# Editing an antibody against small nuclear ribonucleoprotein G

The target was eukaryotic small nuclear ribonucleoprotein G: MSKAHPPELKKFMDKKLSMKLNGGRHVQGILRGFDPFMNLVIDECVEMATSGQQNNIGMVVIRGSSIIMLEALQRV

The starting antibody Fv, with its heavy chain (HC) and light chain (LC) each numbered sequentially: VH: QVQLQESGPGLVKPSQTLSLTCSFSGFSISSIVYVFGWIRQPSGKGLEWLAHIDLFGDTNYNPSLKSRLTISKDTSKNQVSLKITSVTAADTAVYFCARLDTGGEERYSWGQGTLVTVSS VL: DIQMTQSTSSLSASVGDRVTITCRASQSIGDALNWYQQKPGKAVKLLIYWADTLQSGVPSRFSGSGSGTDYTLTISSLQQEDFATYFCQQEYTTSWTFGQGTKLEIK

Predicted structure:
Amino acid sequence: MSKAHPPELKKFMDKKLSMKLNGGRHVQGILRGFDPFMNLVIDECVEMATSGQQNNIGMVVIRGSSIIMLEALQRV
Amino acid sequence: QVQLQESGPGLVKPSQTLSLTCSFSGFSISSIVYVFGWIRQPSGKGLEWLAHIDLFGDTNYNPSLKSRLTISKDTSKNQVSLKITSVTAADTAVYFCARLDTGGEERYSWGQGTLVTVSS
Amino acid sequence: DIQMTQSTSSLSASVGDRVTITCRASQSIGDALNWYQQKPGKAVKLLIYWADTLQSGVPSRFSGSGSGTDYTLTISSLQQEDFATYFCQQEYTTSWTFGQGTKLEIK
Repeated sequence: MSKAHPPELKKFMDKKLSMKLNGGRHVQGILRGFDPFMNLVIDECVEMATSGQQNNIGMVVIRGSSIIMLEALQRV
Repeated sequence: QVQLQESGPGLVKPSQTLSLTCSFSGFSISSIVYVFGWIRQPSGKGLEWLAHIDLFGDTNYNPSLKSRLTISKDTSKNQVSLKITSVTAADTAVYFCARLDTGGEERYSWGQGTLVTVSS
Repeated sequence: DIQMTQSTSSLSASVGDRVTITCRASQSIGDALNWYQQKPGKAVKLLIYWADTLQSGVPSRFSGSGSGTDYTLTISSLQQEDFATYFCQQEYTTSWTFGQGTKLEIK
């Protein structure tokens, strides 16, 4: 389970993120919001399939407990 | 206009269970960006956070009170509830509900509070 | 738990004064610091979030600053409606904690 603290996400607001989720899923998108549970509002979300296919998802909420790792794709 | 309204018993006897309800208007609690919480304030004292519940139903509780607290949502009634078991005089306070909205104009919205007195 | 300390429980000031209210955390909280205004019989109002971001609709005479463990709320020119109690609150963890409050009174 990710233990990143909410304030660590402030610097990532409006930045493109790469996120590894449980179940081997990988998504990218723009951070638009977060809450105390590390739930993330992600805009322009794209799921990176294991086949290499990219699936556009749009705007979603990622459950904080599902996040294994996140990193910025843009300079912070 | 977003409004939060607490409802509670006013007076509770020691050892009973205190039940509180927060009702909402101007939005649906099933919206995916909200976190709901309960905070209390004893007379003339500071604020004490009690519990949160998120859109997924995940909960977090004040560790000093955790064994006595239960927060829940009822989306069909557009309500969030708090139960506190085994109350004592130390639980006498004004109880507030609050909403965090990551996408709204007002990041935190609070109700006006409801007084609960624990007295024999 | 992260303890939030407001060392001053009350301040006296006059309309037009510049007022600062301080808040100290027992550990670094990464700018996860909110300021609230409370008046008797009124809902609690958020003024500042993330240490220095002004909530929409809050007058610009309010500002927040600080980092790490030490934070301040500043009212640049006190108005009659600003006499209230002010609380800080950390949201660095999901176990929110509040300062005990600073009551701002008319001198």

All structures and binding effects here were computed by a model, not measured.

## Trial 1: HC F56W and LC G30V

Together, HC F56W and LC G30V were predicted to be harmless. In CDR-H2, HC Phe56 had rested against target Asn39, Val61 and Arg63. Tryptophan kept Arg63 and hydrogen-bonded to Asn39 but lost Val61, perhaps an even trade. LC Val30 only grazed the target. The starting sequence remained the working design.

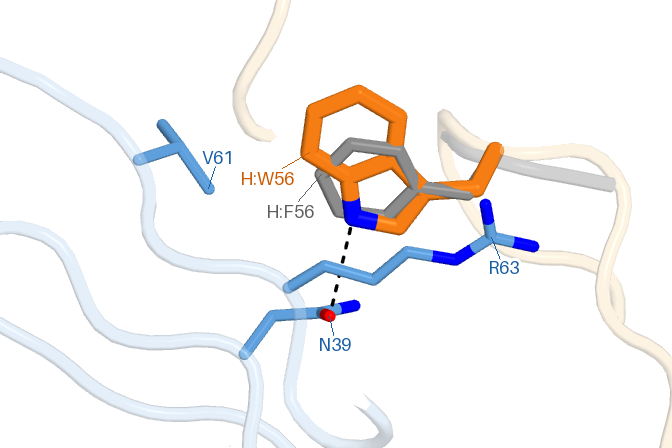
HC F56W is shown with target Asn39, Val61 and Arg63, with the old side chain gray, the new one orange and target residues blue. Dashes in these pictures mark polar contacts in a single prediction; only those that persist from model to model count as bonds in the text.

## Trial 2: LC Y92H

LC Y92H had a neutral predicted effect and was not kept. In CDR-L3, the tyrosine had touched target His5 and Pro7 and made a backbone hydrogen bond to His5. Histidine retained only the packing against His5, so the other contacts appeared dispensable in this setting.

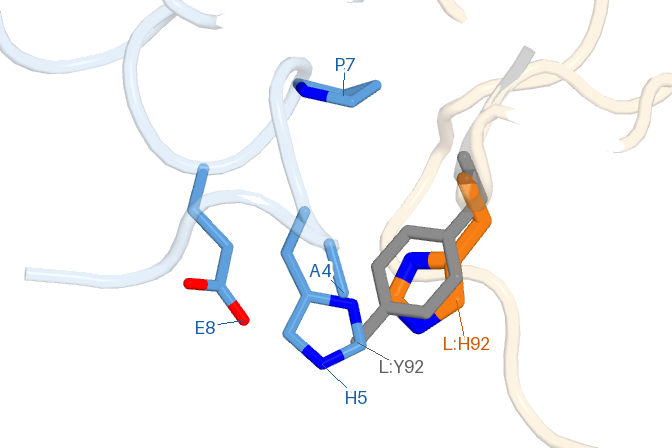
LC Y92H is shown with target Ala4, His5, Pro7 and Glu8.

## Trial 3: HC G103L

HC G103L was expected to enhance affinity. The glycine in CDR-H3 had made no lasting contact, whereas leucine reached Arg32 and Val41 on the target's strands. It probably helped by covering the valine and the nonpolar stem of the arginine. The edit entered the working design.

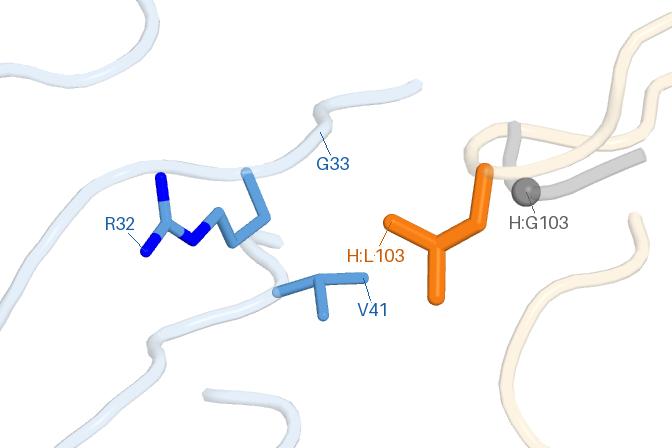
HC G103L is shown with target Arg32, Gly33 and Val41.

## Trial 4: HC T102Y and LC W50L

With HC T102Y and LC W50L, the antibody was less likely to bind, by the model. In CDR-H3, HC Tyr102 kept threonine's contacts with target Phe34 and Asp35 and exchanged Gly33 for Pro36. In CDR-L2, LC Trp50 had spanned target Lys10, Met13 and Phe34, but leucine held only Lys10. Losing the broad ring was a plausible cost, although either edit could have been responsible. Both were dropped.

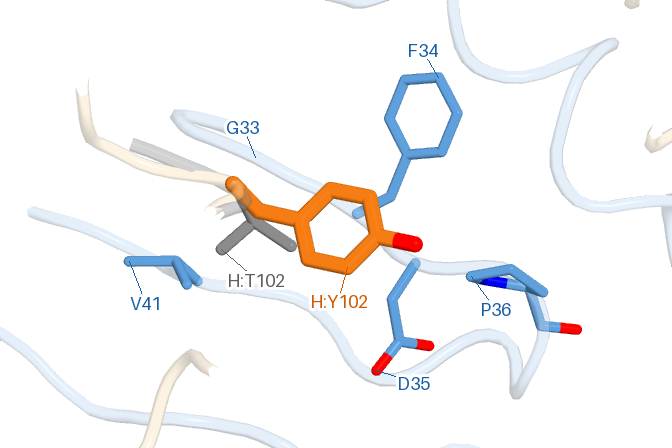
HC T102Y is shown with target Gly33, Phe34, Asp35, Pro36 and Val41.

## Trial 5: HC T59D and HC L103F

The predicted effect of HC T59D with HC L103F was negative, and neither was kept. HC position 59 only brushed target Phe37 before and after. HC Phe103 preserved leucine's contacts with target Arg32 and Val41 and added Met59. The contacts did not explain the decline, a reminder that touching more of the target need not improve a design.

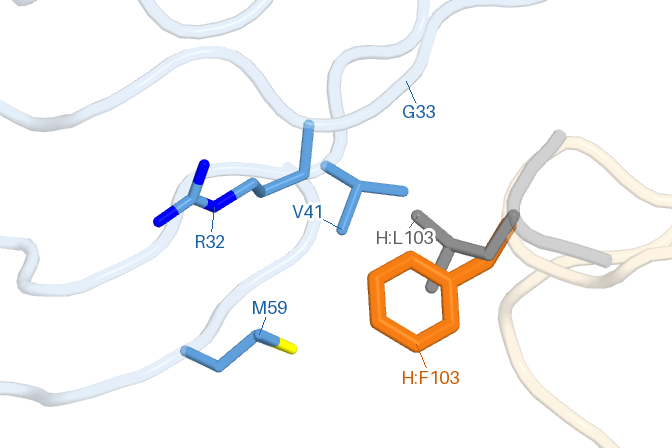
HC L103F is shown with target Arg32, Gly33, Val41 and Met59.

## Trial 6: HC V35G and HC N60A

HC V35G and HC N60A were expected to leave affinity about the same. Glycine in CDR-H1 gave up valine's contacts with target Asp35 and Phe37, while HC Ala60 still met Phe37 as asparagine had. New contacts elsewhere, including one between HC Leu55 and target Asn39, may have compensated. The working design was unchanged.

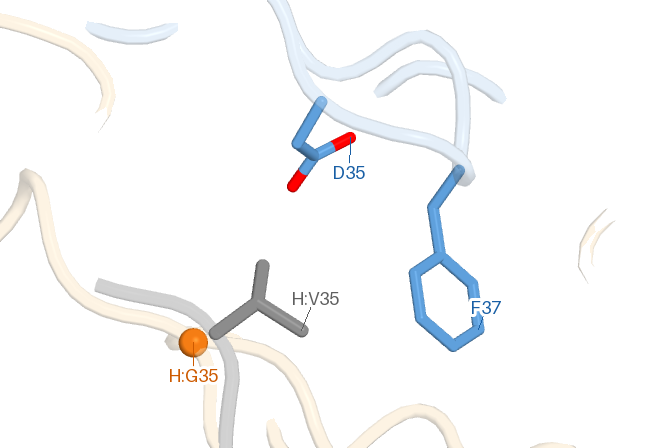
HC V35G is shown with target Asp35 and Phe37.

## Trial 7: HC F56Q and HC T102Y

Combining HC F56Q with HC T102Y was predicted to be very harmful. HC Phe56 had covered target Asn39, Val61 and Arg63, and HC Thr102 had lain along target Gly33, Phe34 and Asp35. The model could not place the edited antibody reliably, so there were no new contacts to interpret. HC Tyr102 had now appeared in two rejected pairs, which cast suspicion on its bulk without isolating it.

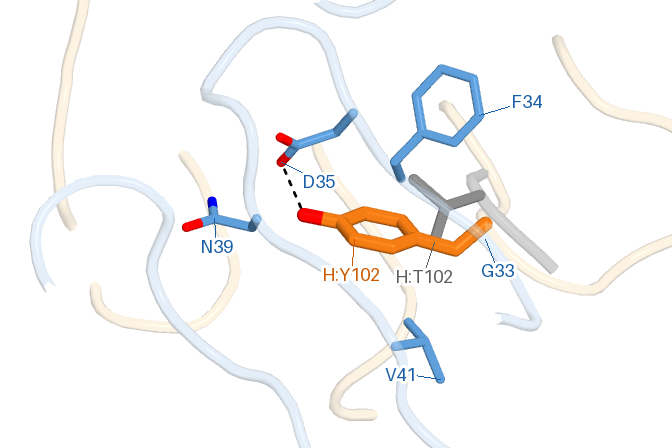
HC T102Y is shown with target Gly33, Phe34, Asp35, Asn39 and Val41.

## Trial 8: LC A32G and LC W96F

LC A32G and LC W96F made the antibody more likely to bind, by the model. In CDR-L3, phenylalanine sat against target Pro36 just as tryptophan had. In CDR-L1, glycine skimmed target Pro7, where alanine had made no stable contact. Elsewhere, HC Arg107 gained a hydrogen bond to the backbone of target Phe34 and LC Asp31 met target Lys10, while HC Leu100 lost target Asp35. The smaller residues may have let the loops settle differently. Both joined the working design.

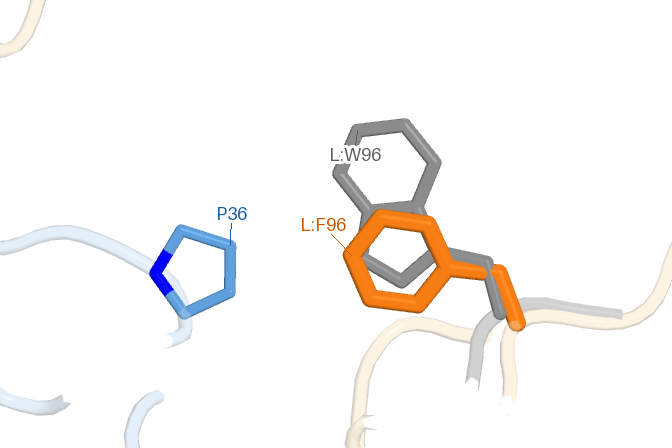
LC W96F is shown with target Pro36.

## Trial 9: HC D54Y and LC T94S

HC D54Y with LC T94S was expected to reduce affinity sharply and was discarded. In CDR-H2, HC Asp54 had touched target Phe37 and hydrogen-bonded to target Asn39, whereas LC Thr94 had hardly reached target Pro36. No dependable structure emerged for this complex. Replacing the small, well-connected aspartate with a ring seemed the likelier cause.

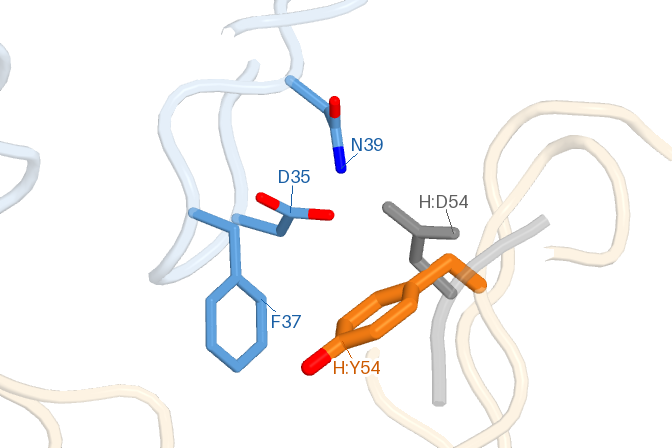
HC D54Y is shown with target Asp35, Phe37 and Asn39.

## Trial 10: HC F56Y

On its own, HC F56Y was predicted to be harmless. Tyrosine stayed against target Asn39 and Arg63, although both it and HC Leu55 lost target Val61. Together with the earlier tryptophan variant, this suggested that the position accepted several aromatic rings. The working design kept phenylalanine.

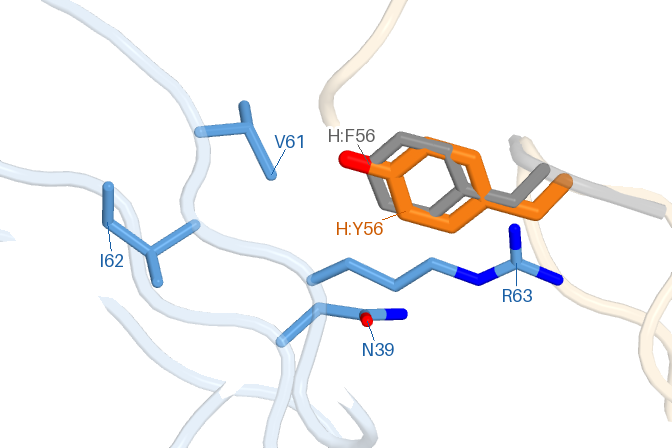
HC F56Y is shown with target Asn39, Val61, Ile62 and Arg63.

## Trial 11: HC V33N and LC W50K

For HC V33N with LC W50K, the predicted effect was negative. HC Asn33 lost valine's faint contact with target Val41. LC Lys50 still touched target Lys10 but gave up the backbone hydrogen bond to it and the packing against Met13 and Phe34. The salt bridge to target Lys10 also moved from LC Asp52 to LC Asp31. A positive side chain probably suited this nonpolar patch beside a lysine poorly, though its effect was not isolated. Neither edit was kept.

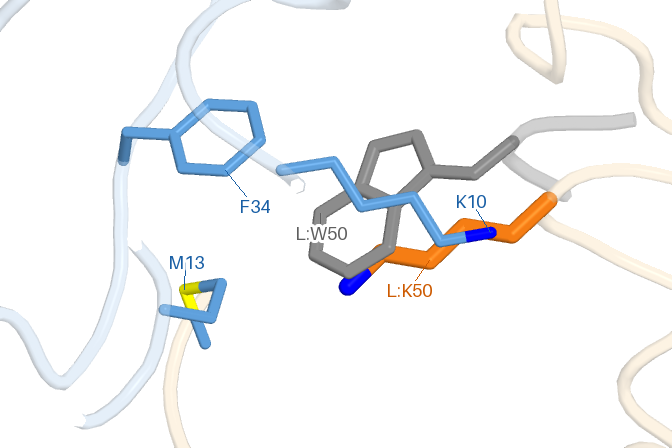
LC W50K is shown with target Lys10, Met13 and Phe34.

## Trial 12: HC I53L and HC T102V

After HC I53L and HC T102V, the antibody was about as likely to bind, by the model. HC Leu53 lost a marginal contact with target Phe37. HC Val102, similar in shape to threonine, kept target Phe34 and Asp35, suggesting that the hydroxyl was not essential. Other contacts were both gained and lost, and the working design stayed as it was.

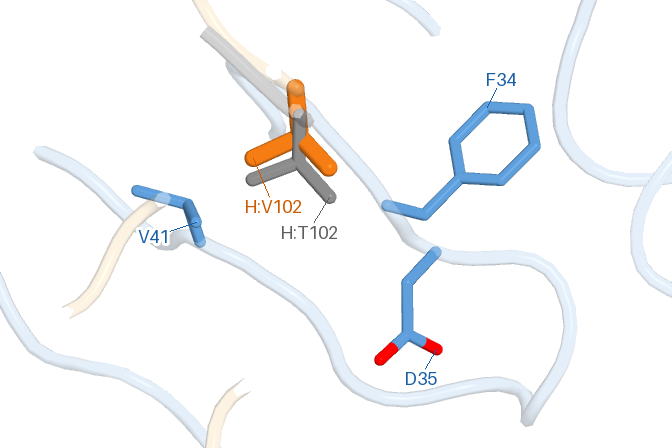
HC T102V is shown with target Phe34, Asp35 and Val41.

## Trial 13: HC F56G and HC T59A

HC F56G and HC T59A were predicted to be harmful together and were set aside. HC Gly56 made a backbone hydrogen bond to target Arg63 but lost the ring's packing against Asn39, Val61 and Arg63. HC Ala59 lost only a glancing contact with target Phe37, so the missing ring was the more plausible explanation.

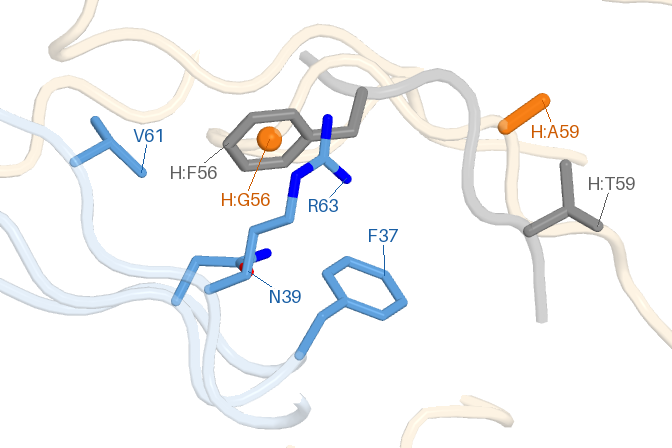
HC F56G and HC T59A are shown with target Phe37, Asn39, Val61 and Arg63.

## Trial 14: HC I32G and HC G57D

The predicted effect of HC I32G with HC G57D was positive. In CDR-H1, glycine gave up isoleucine's contact with target Val61, but neighboring HC Val33 now lay against both target Val41 and Val61. HC position 57 made no lasting contact before or after. Glycine may have freed the loop to present its valine better, although an indirect effect of the aspartate was also possible. Both edits were carried into the working design.

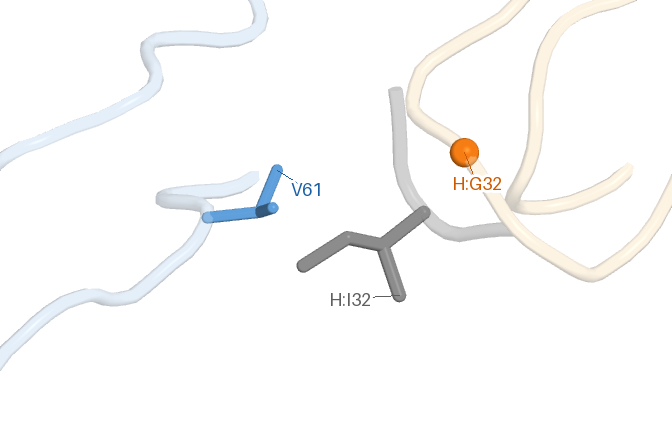
HC I32G is shown with target Val61.

## Trial 15: HC F56E and LC D52W

HC F56E and LC D52W left the antibody far less likely to bind, by the model. HC Glu56 touched target Arg63 but lost Asn39 and Val61. In CDR-L2, LC Trp52 merely leaned on target Lys10, where aspartate had formed a salt bridge. Removing aromatic packing and a charge pair at once could account for the large decline. Both edits were rejected.

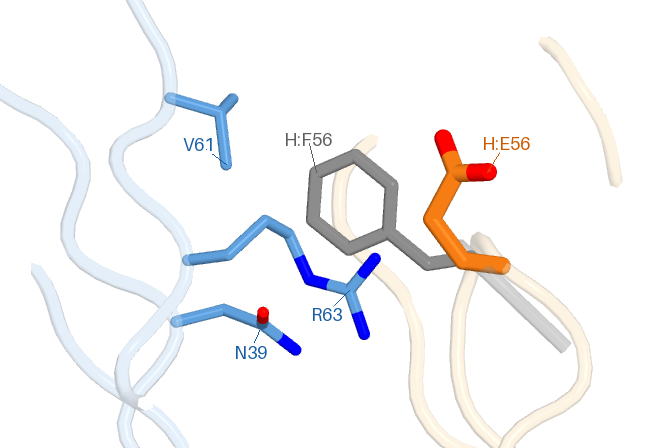
HC F56E is shown with target Asn39, Val61 and Arg63.

## Trial 16: HC I53M and HC D54F

HC I53M with HC D54F was expected to reduce affinity greatly and was not retained. HC Met53 lost a slight contact with target Phe37. HC Phe54 removed a negative charge near target Asp35 and lay against Asp35, Pro36 and Phe37, but it forfeited the hydrogen bond to Asn39. HC Val35 and HC His52 also lost target Phe37. As with tyrosine earlier, a large ring here may have crowded a site better suited to a small polar residue.

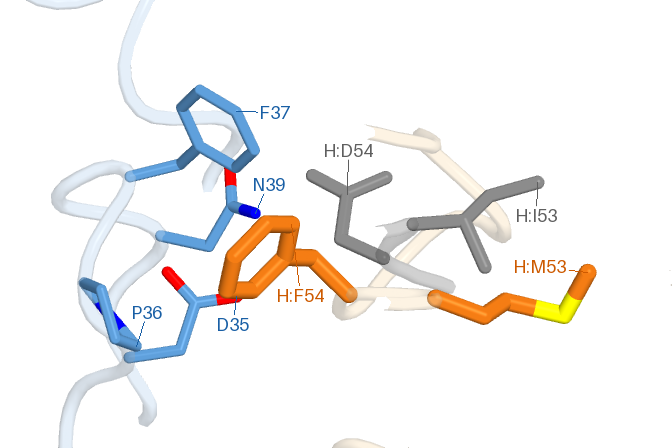
HC D54F and HC I53M are shown with target Asp35, Pro36, Phe37 and Asn39.

## Trial 17: HC L55D and LC W50I

The pairing of HC L55D and LC W50I was predicted to be harmful. HC Asp55 lost leucine's contacts with target Asn39 and Val61. LC Ile50 kept target Lys10 and Phe34 but did not reach Met13. Each edit reduced nonpolar coverage, so either may have contributed, and neither was kept.

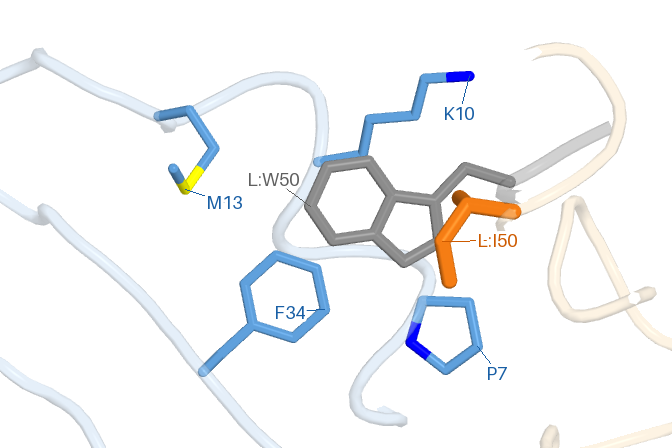
LC W50I is shown with target Pro7, Lys10, Met13 and Phe34.

## The design with HC I32G, G57D and G103L and LC A32G and W96F

The best design was the working design from trial 14, which the model rated far more likely to bind than the start.

Its sequence was: VH: QVQLQESGPGLVKPSQTLSLTCSFSGFSISSGVYVFGWIRQPSGKGLEWLAHIDLFDDTNYNPSLKSRLTISKDTSKNQVSLKITSVTAADTAVYFCARLDTLGEERYSWGQGTLVTVSS VL: DIQMTQSTSSLSASVGDRVTITCRASQSIGDGLNWYQQKPGKAVKLLIYWADTLQSGVPSRFSGSGSGTDYTLTISSLQQEDFATYFCQQEYTTSFTFGQGTKLEIK

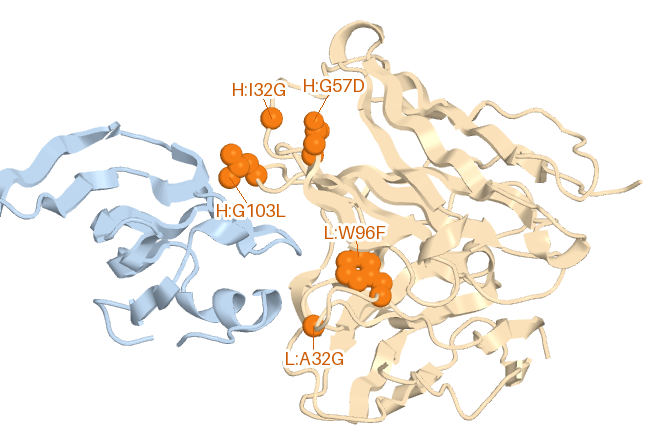
The whole final complex is shown with the target pale blue, the antibody pale orange and the side chains that differ from the start as orange spheres.

## What the predictions favored

Along the target's strands, the predictions favored moderately sized nonpolar side chains. The clearest case was HC Leu103 against target Arg32 and Val41, the only gain traced to a single edit. HC Val33 covered target Val41 and Val61, and a compact threonine or valine at HC position 102 fitted beside target Phe34.

Around target Phe37, Asn39, Val61 and Arg63, CDR-H2 carried the interface. The preferred designs had a small, hydrogen-bonding aspartate at HC position 54, leucine at 55 and an aromatic ring at 56. HC Asp58, which was never edited, formed a salt bridge with target Arg63.

On the light chain, the predictions favored the broad ring of LC Trp50 across target Lys10, Met13 and Phe34, with acidic LC Asp52 paired to that lysine. LC Phe96 covered target Pro36, and either tyrosine or histidine at LC position 92 served against target His5. Glycine at position 32 of each chain was favored as part of a pair, with HC Asp57 in one case and LC Phe96 in the other.

The changes to avoid, by the model, were large rings at HC positions 54, 102 and 103, nonaromatic residues at HC position 56, a charge at HC position 55, and the loss of LC Trp50 or LC Asp52. Each of these warnings came from paired edits, and those that recurred with different partners were the best supported.